Our target was a bacterial DUF503 domain-containing protein.

Target sequence: MIVGVLTLDLFFPHARSLKDKRRVLHGFKDRLRRQNVAVAEIEFQDKWQRSRLGIVTLNSHQALVDEVLGRVLADAGGLLEAEVSGREIRYV

Starting nanobody, numbered sequentially along the chain: QVQLQESGGGLVQAGGSLRLSCTTSGRTSSIYRMSWFRQAPGEEREFVGAILLVIDRIYYADSVKGRFTISRDNAKNTFYLQMNSLKTEDTAVYYCAASRSFKFSPDPKEYDYWGQGTQVTVSS

The two are predicted to dock like this:
Amino acid sequence: MIVGVLTLDLFFPHARSLKDKRRVLHGFKDRLRRQNVAVAEIEFQDKWQRSRLGIVTLNSHQALVDEVLGRVLADAGGLLEAEVSGREIRYV
Amino acid sequence: QVQLQESGGGLVQAGGSLRLSCTTSGRTSSIYRMSWFRQAPGEEREFVGAILLVIDRIYYADSVKGRFTISRDNAKNTFYLQMNSLKTEDTAVYYCAASRSFKFSPDPKEYDYWGQGTQVTVSS
């Protein structure tokens, strides 16, 4: 059993409220619904222009975990209203 | 379309070192996996190592672990293979390959784009 953990930092250059940020985060979480992942905001819930997401996936082999995390990161890089400012991957 | 160009091959004595380069050009935005393969005369292409570009995860064949190192320079669109402690059995044509897949695979059939290869010859 392999557990992949992605810590993803996002910057929201155009957000003017928590509502603006949460709308963008909701859209991103919706994109991830087809993926084998769990996602939550783990830090900066009170900041308009920052978020830290915890993302986990579980599978039988490392190659399958890596495939999912790669797709999630590519999806994050394609966001129009948020920028990836940091990322860290660890295996448990 | 994606073009791959290998360079840096040559003749080297056993125990020596060599660095191969693979330069990518064309529509590279959907390339997520790059690999080195090698082929000795009369043999099938053998997996050497790969990188999953988005997550920077690197895989090596057991026969080269500890001796070969994969790296890249995103600014130059260049993918490297540093080969140290070379052995005569490392003699082969080395190929750079690329794929749109996010998944690691050592299977040559799962790679979409290939360079023309560069010869590495290790003498005793």
């Amino acid at each position: 059993m392999i557990v992949g953990v992605l810590t993803l930092d996002l910057f929201f250059p155009h957000a003017r409220s928590l509502k603006d940020k949460r709308r963008v985060l909701h859209g991103f979480k919706d994109r991830l619904r087809r993926q084998n992942v769990a996602v939550a905001e783990i830090e900066f819930q009170d900041k308009w222009q920052r978020s830290r997401l915890g993302i986990v996936t579980l599978n039988s082999h490392q190659a399958l975990v890596d495939e999912v995390l790669g797709r999630v990161l590519a999806d994050a890089g394609g966001l129009l209203e948020a920028e990836v400012s940091g990322r860290e991957i660890r295996y448990v | 379309q994606v073009q791959l160009q290998e360079s840096g091959g040559g003749l080297v004595q056993a125990g020596g070192s060599l660095r191969l380069s693979c330069t990518t050009s064309g529509r590279t935005s959907s390339i997520y996996r790059m690999s080195w393969f090698r082929q000795a005369p009369g043999e099938e292409r053998e997996f050497v190592g790969a990188i999953l570009l988005v997550i920077d995860r690197i895989y090596y064949a057991d026969s080269v672990k500890g001796r070969f190192t994969i790296s890249r320079d995103n600014a130059k669109n260049t993918f490297y293979l540093q080969m140290n402690s070379l052995k005569t059995e490392d003699t082969a044509v080395y190929y750079c390959a690329a794929s749109r897949s996010f998944k690691f695979s050592p299977d040559p059939k799962e790679y979409d784009y290939w360079g023309q290869g560069t010869q590495v010859t290790v003498s005793s």

Every structure and every effect on binding described here came from a computer prediction, and none from an experiment.

## Step 1: V54A

In this model, V54A, in the binder's CDR2 loop, appeared to leave the nanobody better at binding the target. Val54 had rested against the target's Gly70 and Leu73, with a backbone hydrogen bond to Arg87, and alanine kept only Gly70. Elsewhere, binder Tyr32 gained target Ala74, while binder Phe104 lost Ala63. The loops may have settled differently, though the contacts alone did not explain the gain. This variant became our working design.

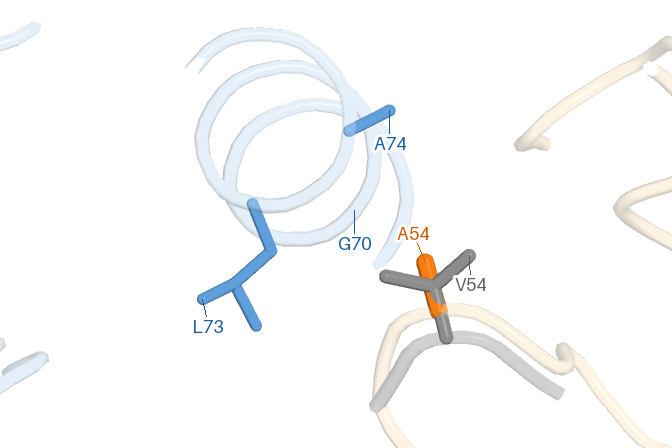
V54A, with the old side chain in gray, the new one in orange, and the target's Gly70, Leu73 and Ala74 in blue. The close-ups each come from a single predicted structure, whose polar contacts are dashed; the text counts only contacts that most of the models share.

## Step 2: S30I

For the S30I variant, predicted binding deteriorated. Neither the small, polar serine nor the greasier isoleucine made lasting contact with the target from this spot in CDR1, so the interface offered no explanation. Serine stayed.

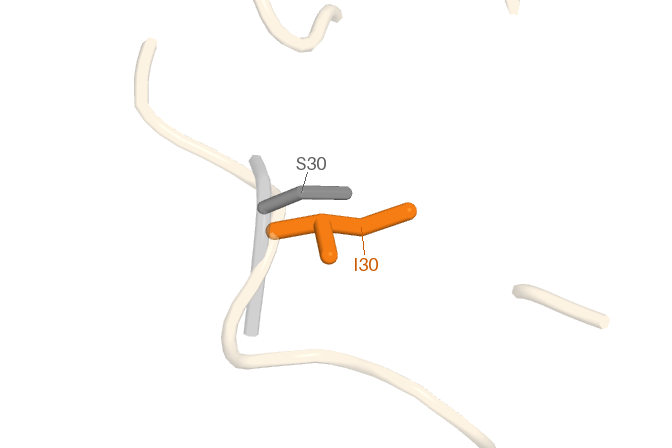
S30I, with no target residue near enough to be drawn.

## Step 3: F104Y

Introduced into CDR3, F104Y gave a computed affinity that was severely compromised. Phe104 had no persistent target contact in the working design, yet with one added hydroxyl the nanobody could no longer be placed reliably. The cause remained unclear, and the edit was dropped.

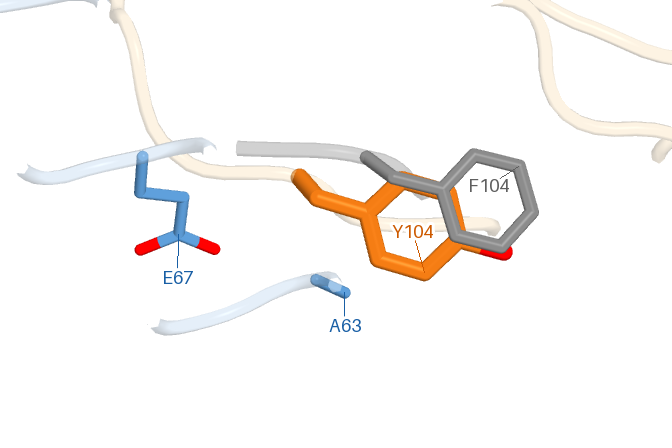
F104Y beside the target's Ala63 and Glu67.

## Step 4: L52K, I55V, D56E and F102Y

Together, L52K, I55V, D56E and F102Y appeared to leave the modelled nanobody far worse at binding, with no trustworthy arrangement on the target. Consider what the old residues had been doing. Binder Leu52 had grazed target Asp66, and Ile55 had nestled against Asp66, Leu69 and Ile89. Binder Asp56 had formed a salt bridge with Arg87, while Phe102 had covered the target's Glu67, Gly70, Arg71 and Ala74. With so much of the interface altered at once, no single edit could take the blame, and none was kept.

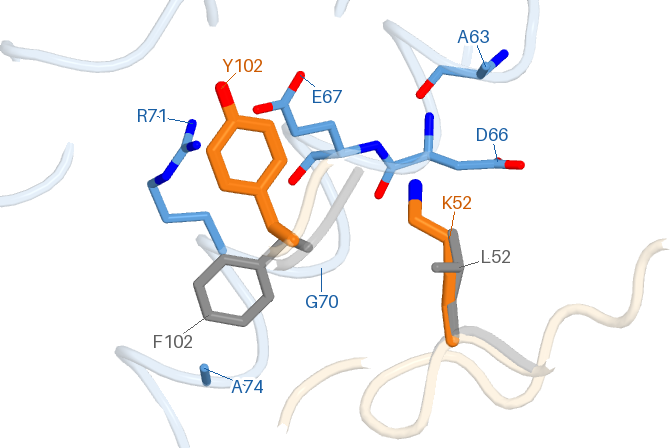
F102Y and L52K, overlaid on the earlier design's pose, near target residues including Asp66, Glu67 and Arg71.

## Step 5: Y111A

For the Y111A variant, binding was predicted to deteriorate sharply, and no convincing complex emerged. The binder's Tyr111, in CDR3, had not been in regular contact with the target. Any effect of removing its ring was presumably indirect, perhaps through the shape of the loop in this particular sequence. The working design was unchanged.

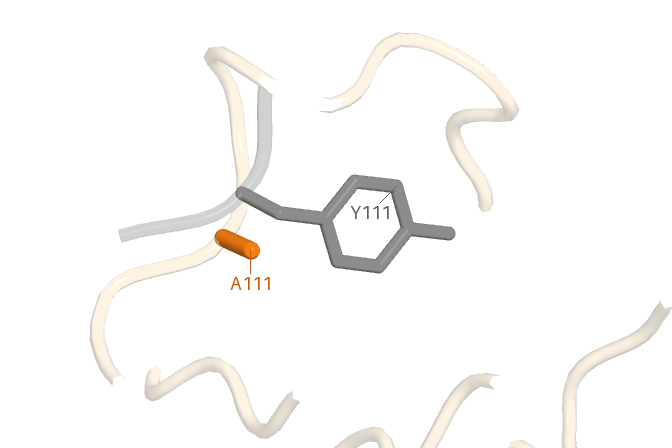
Y111A, with no target residue within drawing distance.

## Step 6: Y32R

Placed in CDR1, Y32R gave a lower expected affinity. The tyrosine had leaned on the target's Ala74, whereas arginine found no stable partner. Binder Leu52 gained contact with target Asp66, and binder Ile55 with Leu73, but these apparently did not compensate. Tyrosine was retained.

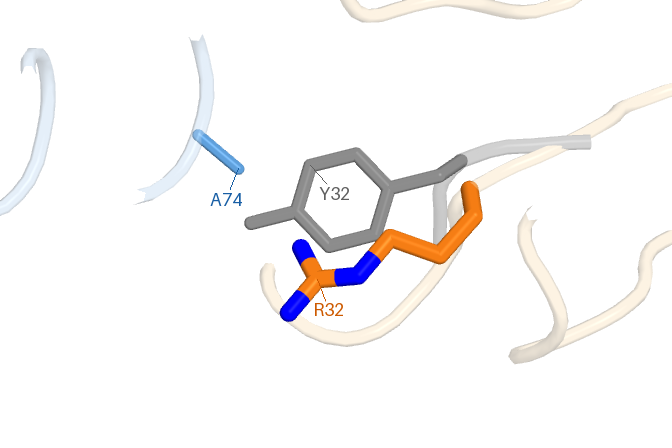
Y32R next to the target's Ala74.

## Step 7: E110D

In the model, E110D appeared to leave the binder much worse at binding the target. This CDR3 edit preserved the negative charge and removed just one methylene, yet the complex lost any dependable geometry. Binder Glu110 had held no lasting contact across the interface, so the contacts could not account for this. Glutamate stayed.

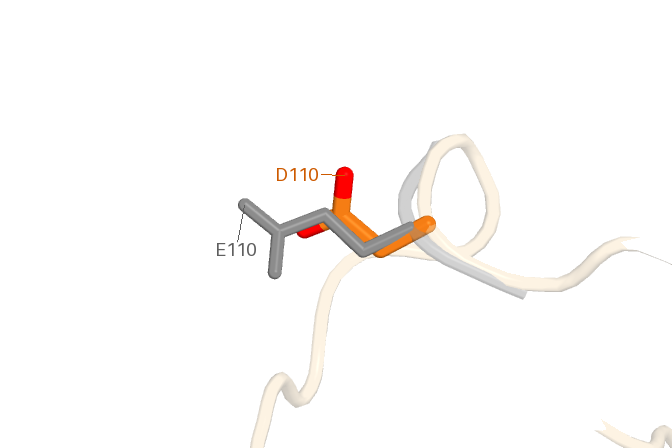
E110D, with no target residue close enough to appear.

## Step 8: I55Y

For the I55Y variant, computed binding fell steeply, and the nanobody's position became uncertain. Its Ile55 had fitted between the target's helical Asp66 and Leu69 and the strand residue Ile89. A compact hydrocarbon suits such a largely greasy niche, and a long ring with a polar tip probably did not fit. The edit was discarded.

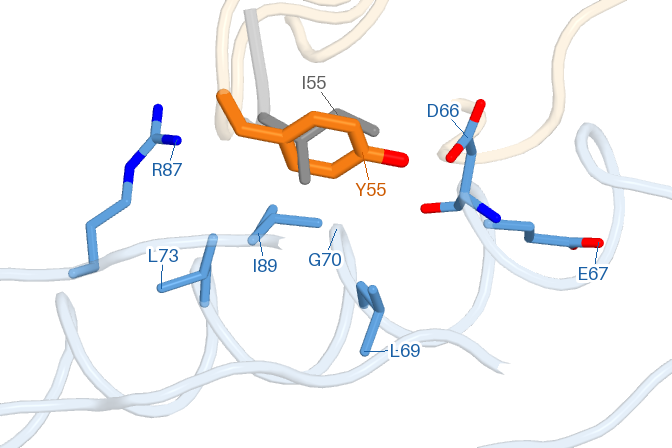
I55Y, laid onto the earlier design's pose, among target residues including Asp66, Leu69 and Ile89.

## Step 9: Y32R, R33F, A54E and Y111A

Introduced together, Y32R, R33F, A54E and Y111A gave an improved predicted affinity. Where binder Ala54 had reached only target Gly70, Glu54 lay across Gly70, Leu73 and Ala74 and restored the backbone hydrogen bond to Arg87. The binder's Leu52 and Arg57 also settled against target Asp66. Binder Arg32 only brushed Ala74, and positions 33 and 111 had no regular target partner before or after.

It was tempting to credit glutamate, whose methylenes can lie along a helix, but no variant isolated that edit. Notice, too, that Y32R and Y111A had each done harm alone, so their effects seemed to depend on their company. All four edits entered the working design.

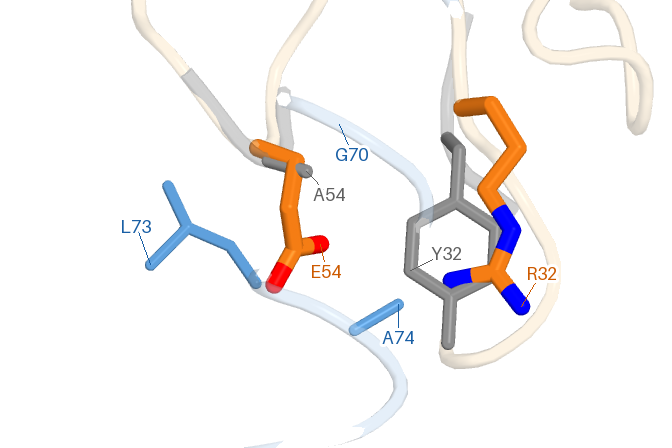
A54E and Y32R with the target's Gly70, Leu73 and Ala74.

## Step 10: F102Y

In this model, F102Y appeared to leave the nanobody worse at binding. Both rings reached from CDR3 to the same target residues, Glu67, Gly70, Arg71 and Ala74, so no lost contact explained the drop. One possibility was that the hydroxyl gave up water without finding a good hydrogen bond in return. Phenylalanine remained.

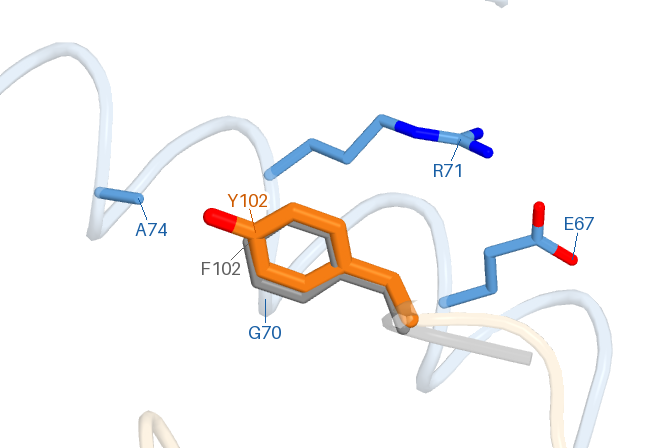
F102Y against the target's Glu67, Gly70, Arg71 and Ala74.

## Step 11: K103Y

For the K103Y variant, predicted binding deteriorated badly, leaving no credible placement. Lys103, in CDR3, had lain against the target's Glu67. A flexible, positive side chain is a natural neighbour for an acid, and a stiff, neutral ring may have sacrificed both fit and attraction. Lysine was kept.

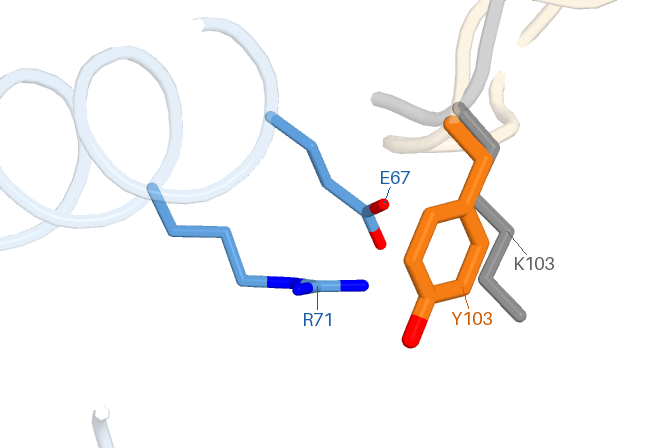
K103Y, superimposed on the earlier design's pose, with target Glu67 and Arg71.

## Step 12: R32E, L52V, E54D and F104V

As a group, R32E, L52V, E54D and F104V gave a greatly weakened modelled affinity, with no well-defined complex. In the working design, binder Arg32 had skimmed target Ala74, Leu52 had met Asp66, and Glu54 had spanned Gly70, Leu73 and Ala74. Binder Phe104 was by then back against Ala63. Shrinking three side chains while reversing the charge of another may have loosened the fit, although their effects could not be separated. The whole set was dropped.

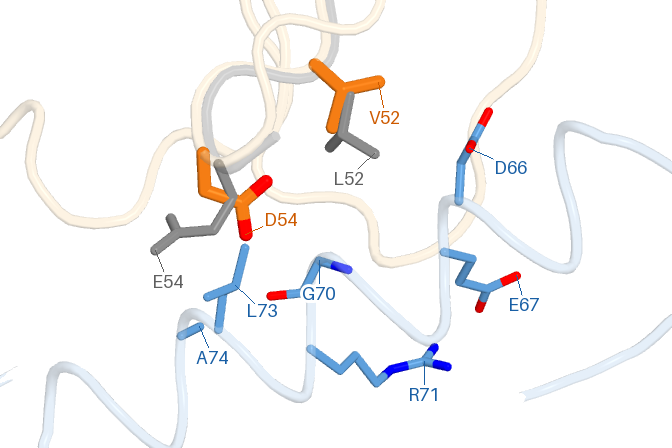
E54D and L52V, placed on the earlier design's pose, near target residues including Asp66, Gly70 and Leu73.

## Step 13: A111Y

In the prediction, A111Y appeared to leave the binder no better or worse at binding the target. Neither residue engaged the target steadily. Recall that removing this tyrosine had been very costly in step 5; here, restoring it made little difference, which suggested that its importance depended on the surrounding sequence. The working design kept alanine.

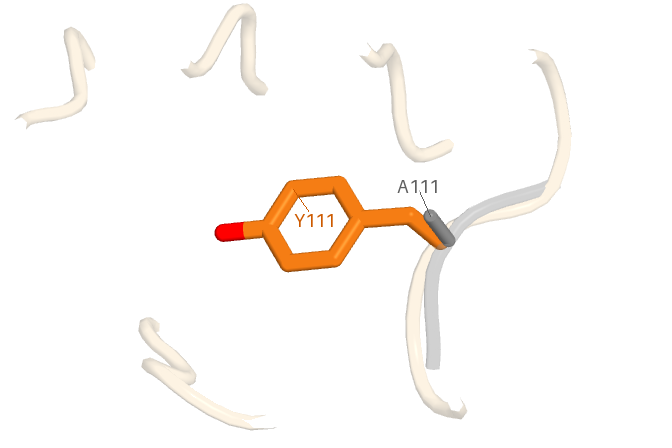
A111Y, with no target residue near enough to show.

## Step 14: L52H

For the L52H variant, binding was expected to deteriorate greatly. Histidine still reached from CDR2 to the target's Asp66, as leucine had, but binder Phe102 lost its contact with target Glu67. The flat, polar ring may have disturbed the neighbouring packing, though this was a modest change for so large a penalty. Leucine stayed.

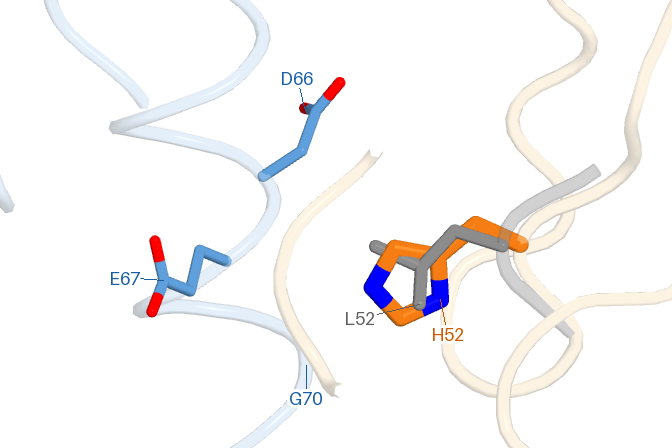
L52H alongside the target's Asp66, Glu67 and Gly70.

## Step 15: I55V

Introduced on its own, I55V gave a reduced computed affinity. Valine kept isoleucine's partners on the target, Asp66, Leu69 and Ile89, but with one carbon fewer it probably filled the space less well. Taken with the earlier tyrosine, this suggested a niche with little tolerance for either a larger or a smaller occupant. Isoleucine was retained.

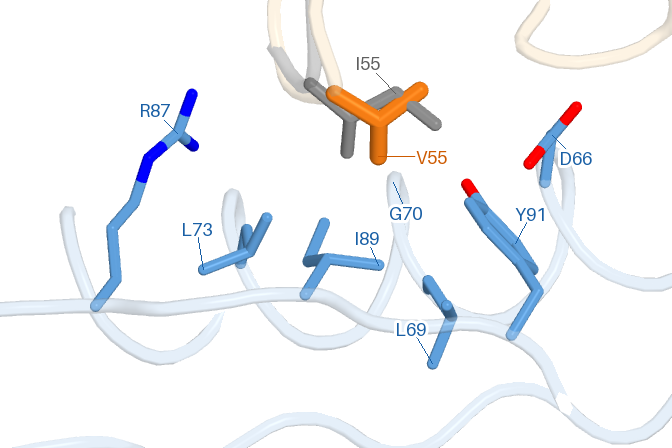
I55V among target residues including Asp66, Leu69 and Ile89.

## Step 16: Y59L

In this model, Y59L appeared to leave the nanobody far worse at binding. Tyr59, in CDR2, had rested on the target's Ala63 and hydrogen-bonded to Asp66. Leucine did neither, and binder Arg57 also lost its close packing with Asp66. The tyrosine therefore seemed to support a neighbour as well as making its own contacts, and it remained in place.

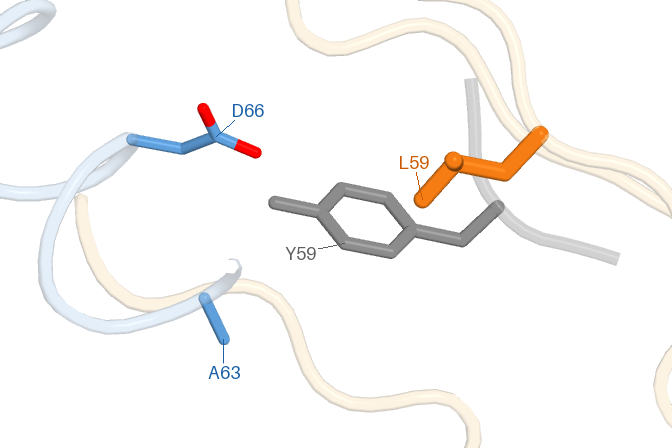
Y59L with the target's Ala63 and Asp66.

## Step 17: Y59G

For the Y59G variant, predicted binding dropped drastically, and the nanobody found no reliable seat on the target. Glycine offered neither a ring for target Ala63 nor a hydroxyl for Asp66, and it may also have made the binder's backbone more flexible. The edit was not carried forward.

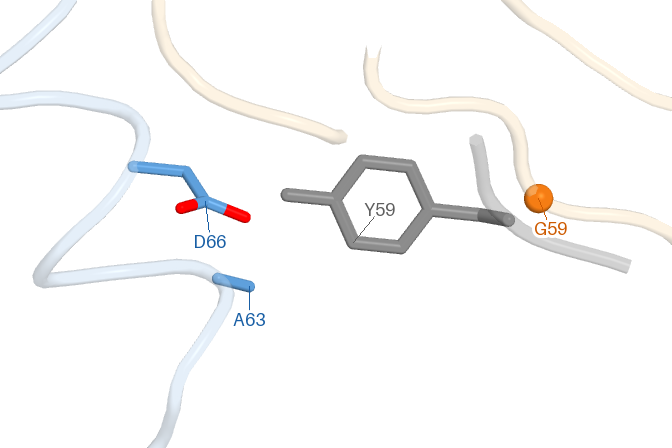
Y59G near the target's Ala63 and Asp66.

## Step 18: P106K

Introduced into CDR3, P106K gave a modelled affinity that was essentially conserved. Trading a rigid proline for a long, charged lysine is a substantial chemical change, but neither stayed in touch with the target, which may explain the tolerance. With nothing gained, the working design kept proline.

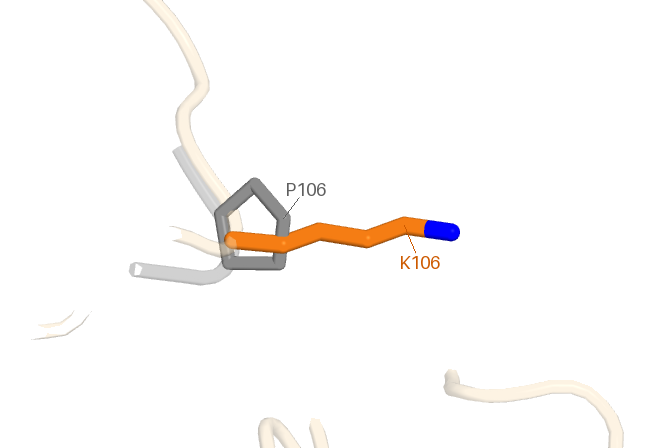
P106K, with no target residue close enough to include.

## Step 19: Y59H

In the model, Y59H appeared to leave the binder worse at binding the target. Histidine only grazed the target's Ala63 and lost tyrosine's hydrogen bond to Asp66. The penalty was milder than with leucine or glycine, perhaps because a polar ring partly imitated tyrosine while lacking its reach. Tyrosine stayed.

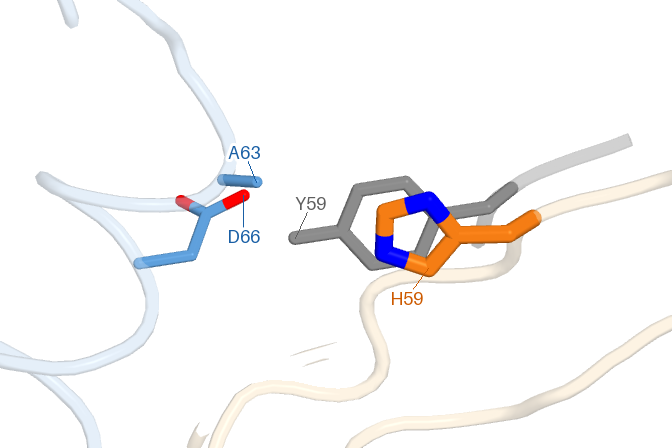
Y59H beside the target's Ala63 and Asp66.

## The final design

The best design overall was the one from step 9, which differed from the start by Y32R, R33F, V54E and Y111A. It was predicted to bind far better than the starting nanobody, although confidence in its interface was only moderate.

Final sequence: QVQLQESGGGLVQAGGSLRLSCTTSGRTSSIRFMSWFRQAPGEEREFVGAILLEIDRIYYADSVKGRFTISRDNAKNTFYLQMNSLKTEDTAVYYCAASRSFKFSPDPKEADYWGQGTQVTVSS

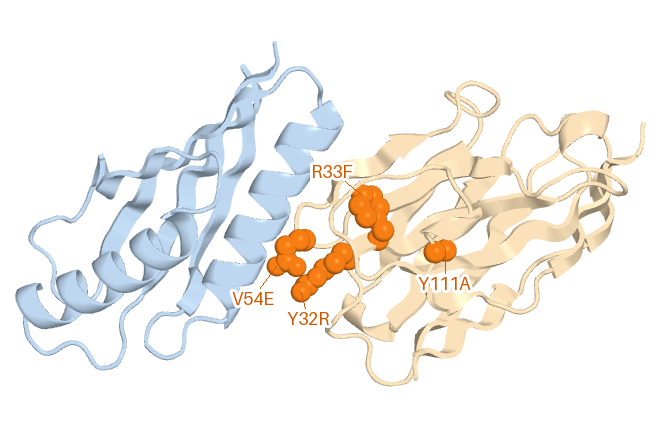
The whole final complex, with the target in pale blue, the binder in pale orange, and the side chains that differ from the start as orange spheres.

## What this target wanted

So what did the predictions favor? They favored a CDR2 that bridged the target's helical surface and the adjoining strand. Target Asp66 was the hub, meeting binder Leu52 through packing, Arg57 through a salt bridge and Tyr59 through a hydrogen bond. Leucine was preferred to histidine at position 52, and no replacement matched tyrosine at 59. Binder Ile55 supplied a branched hydrocarbon of suitable size for target Leu69 and Ile89, while acidic Asp56 paired with target Arg87. Position 54 accepted more variety, and in the best combination it held a glutamate lying across the target's Gly70, Leu73 and Ala74.

From CDR3, the predictions favored Phe102 over target Gly70 and its neighbours, a flexible, positive Lys103 beside Glu67, and Phe104 near Ala63. They argued against adding a hydroxyl to either phenylalanine, resizing Ile55, or putting tyrosine in place of Lys103. Finally, they warned against assuming that residues outside the interface were free to change: binder position 106 tolerated its edit, but 30 and 110 did not, and 111 mattered in one sequence and hardly at all in another.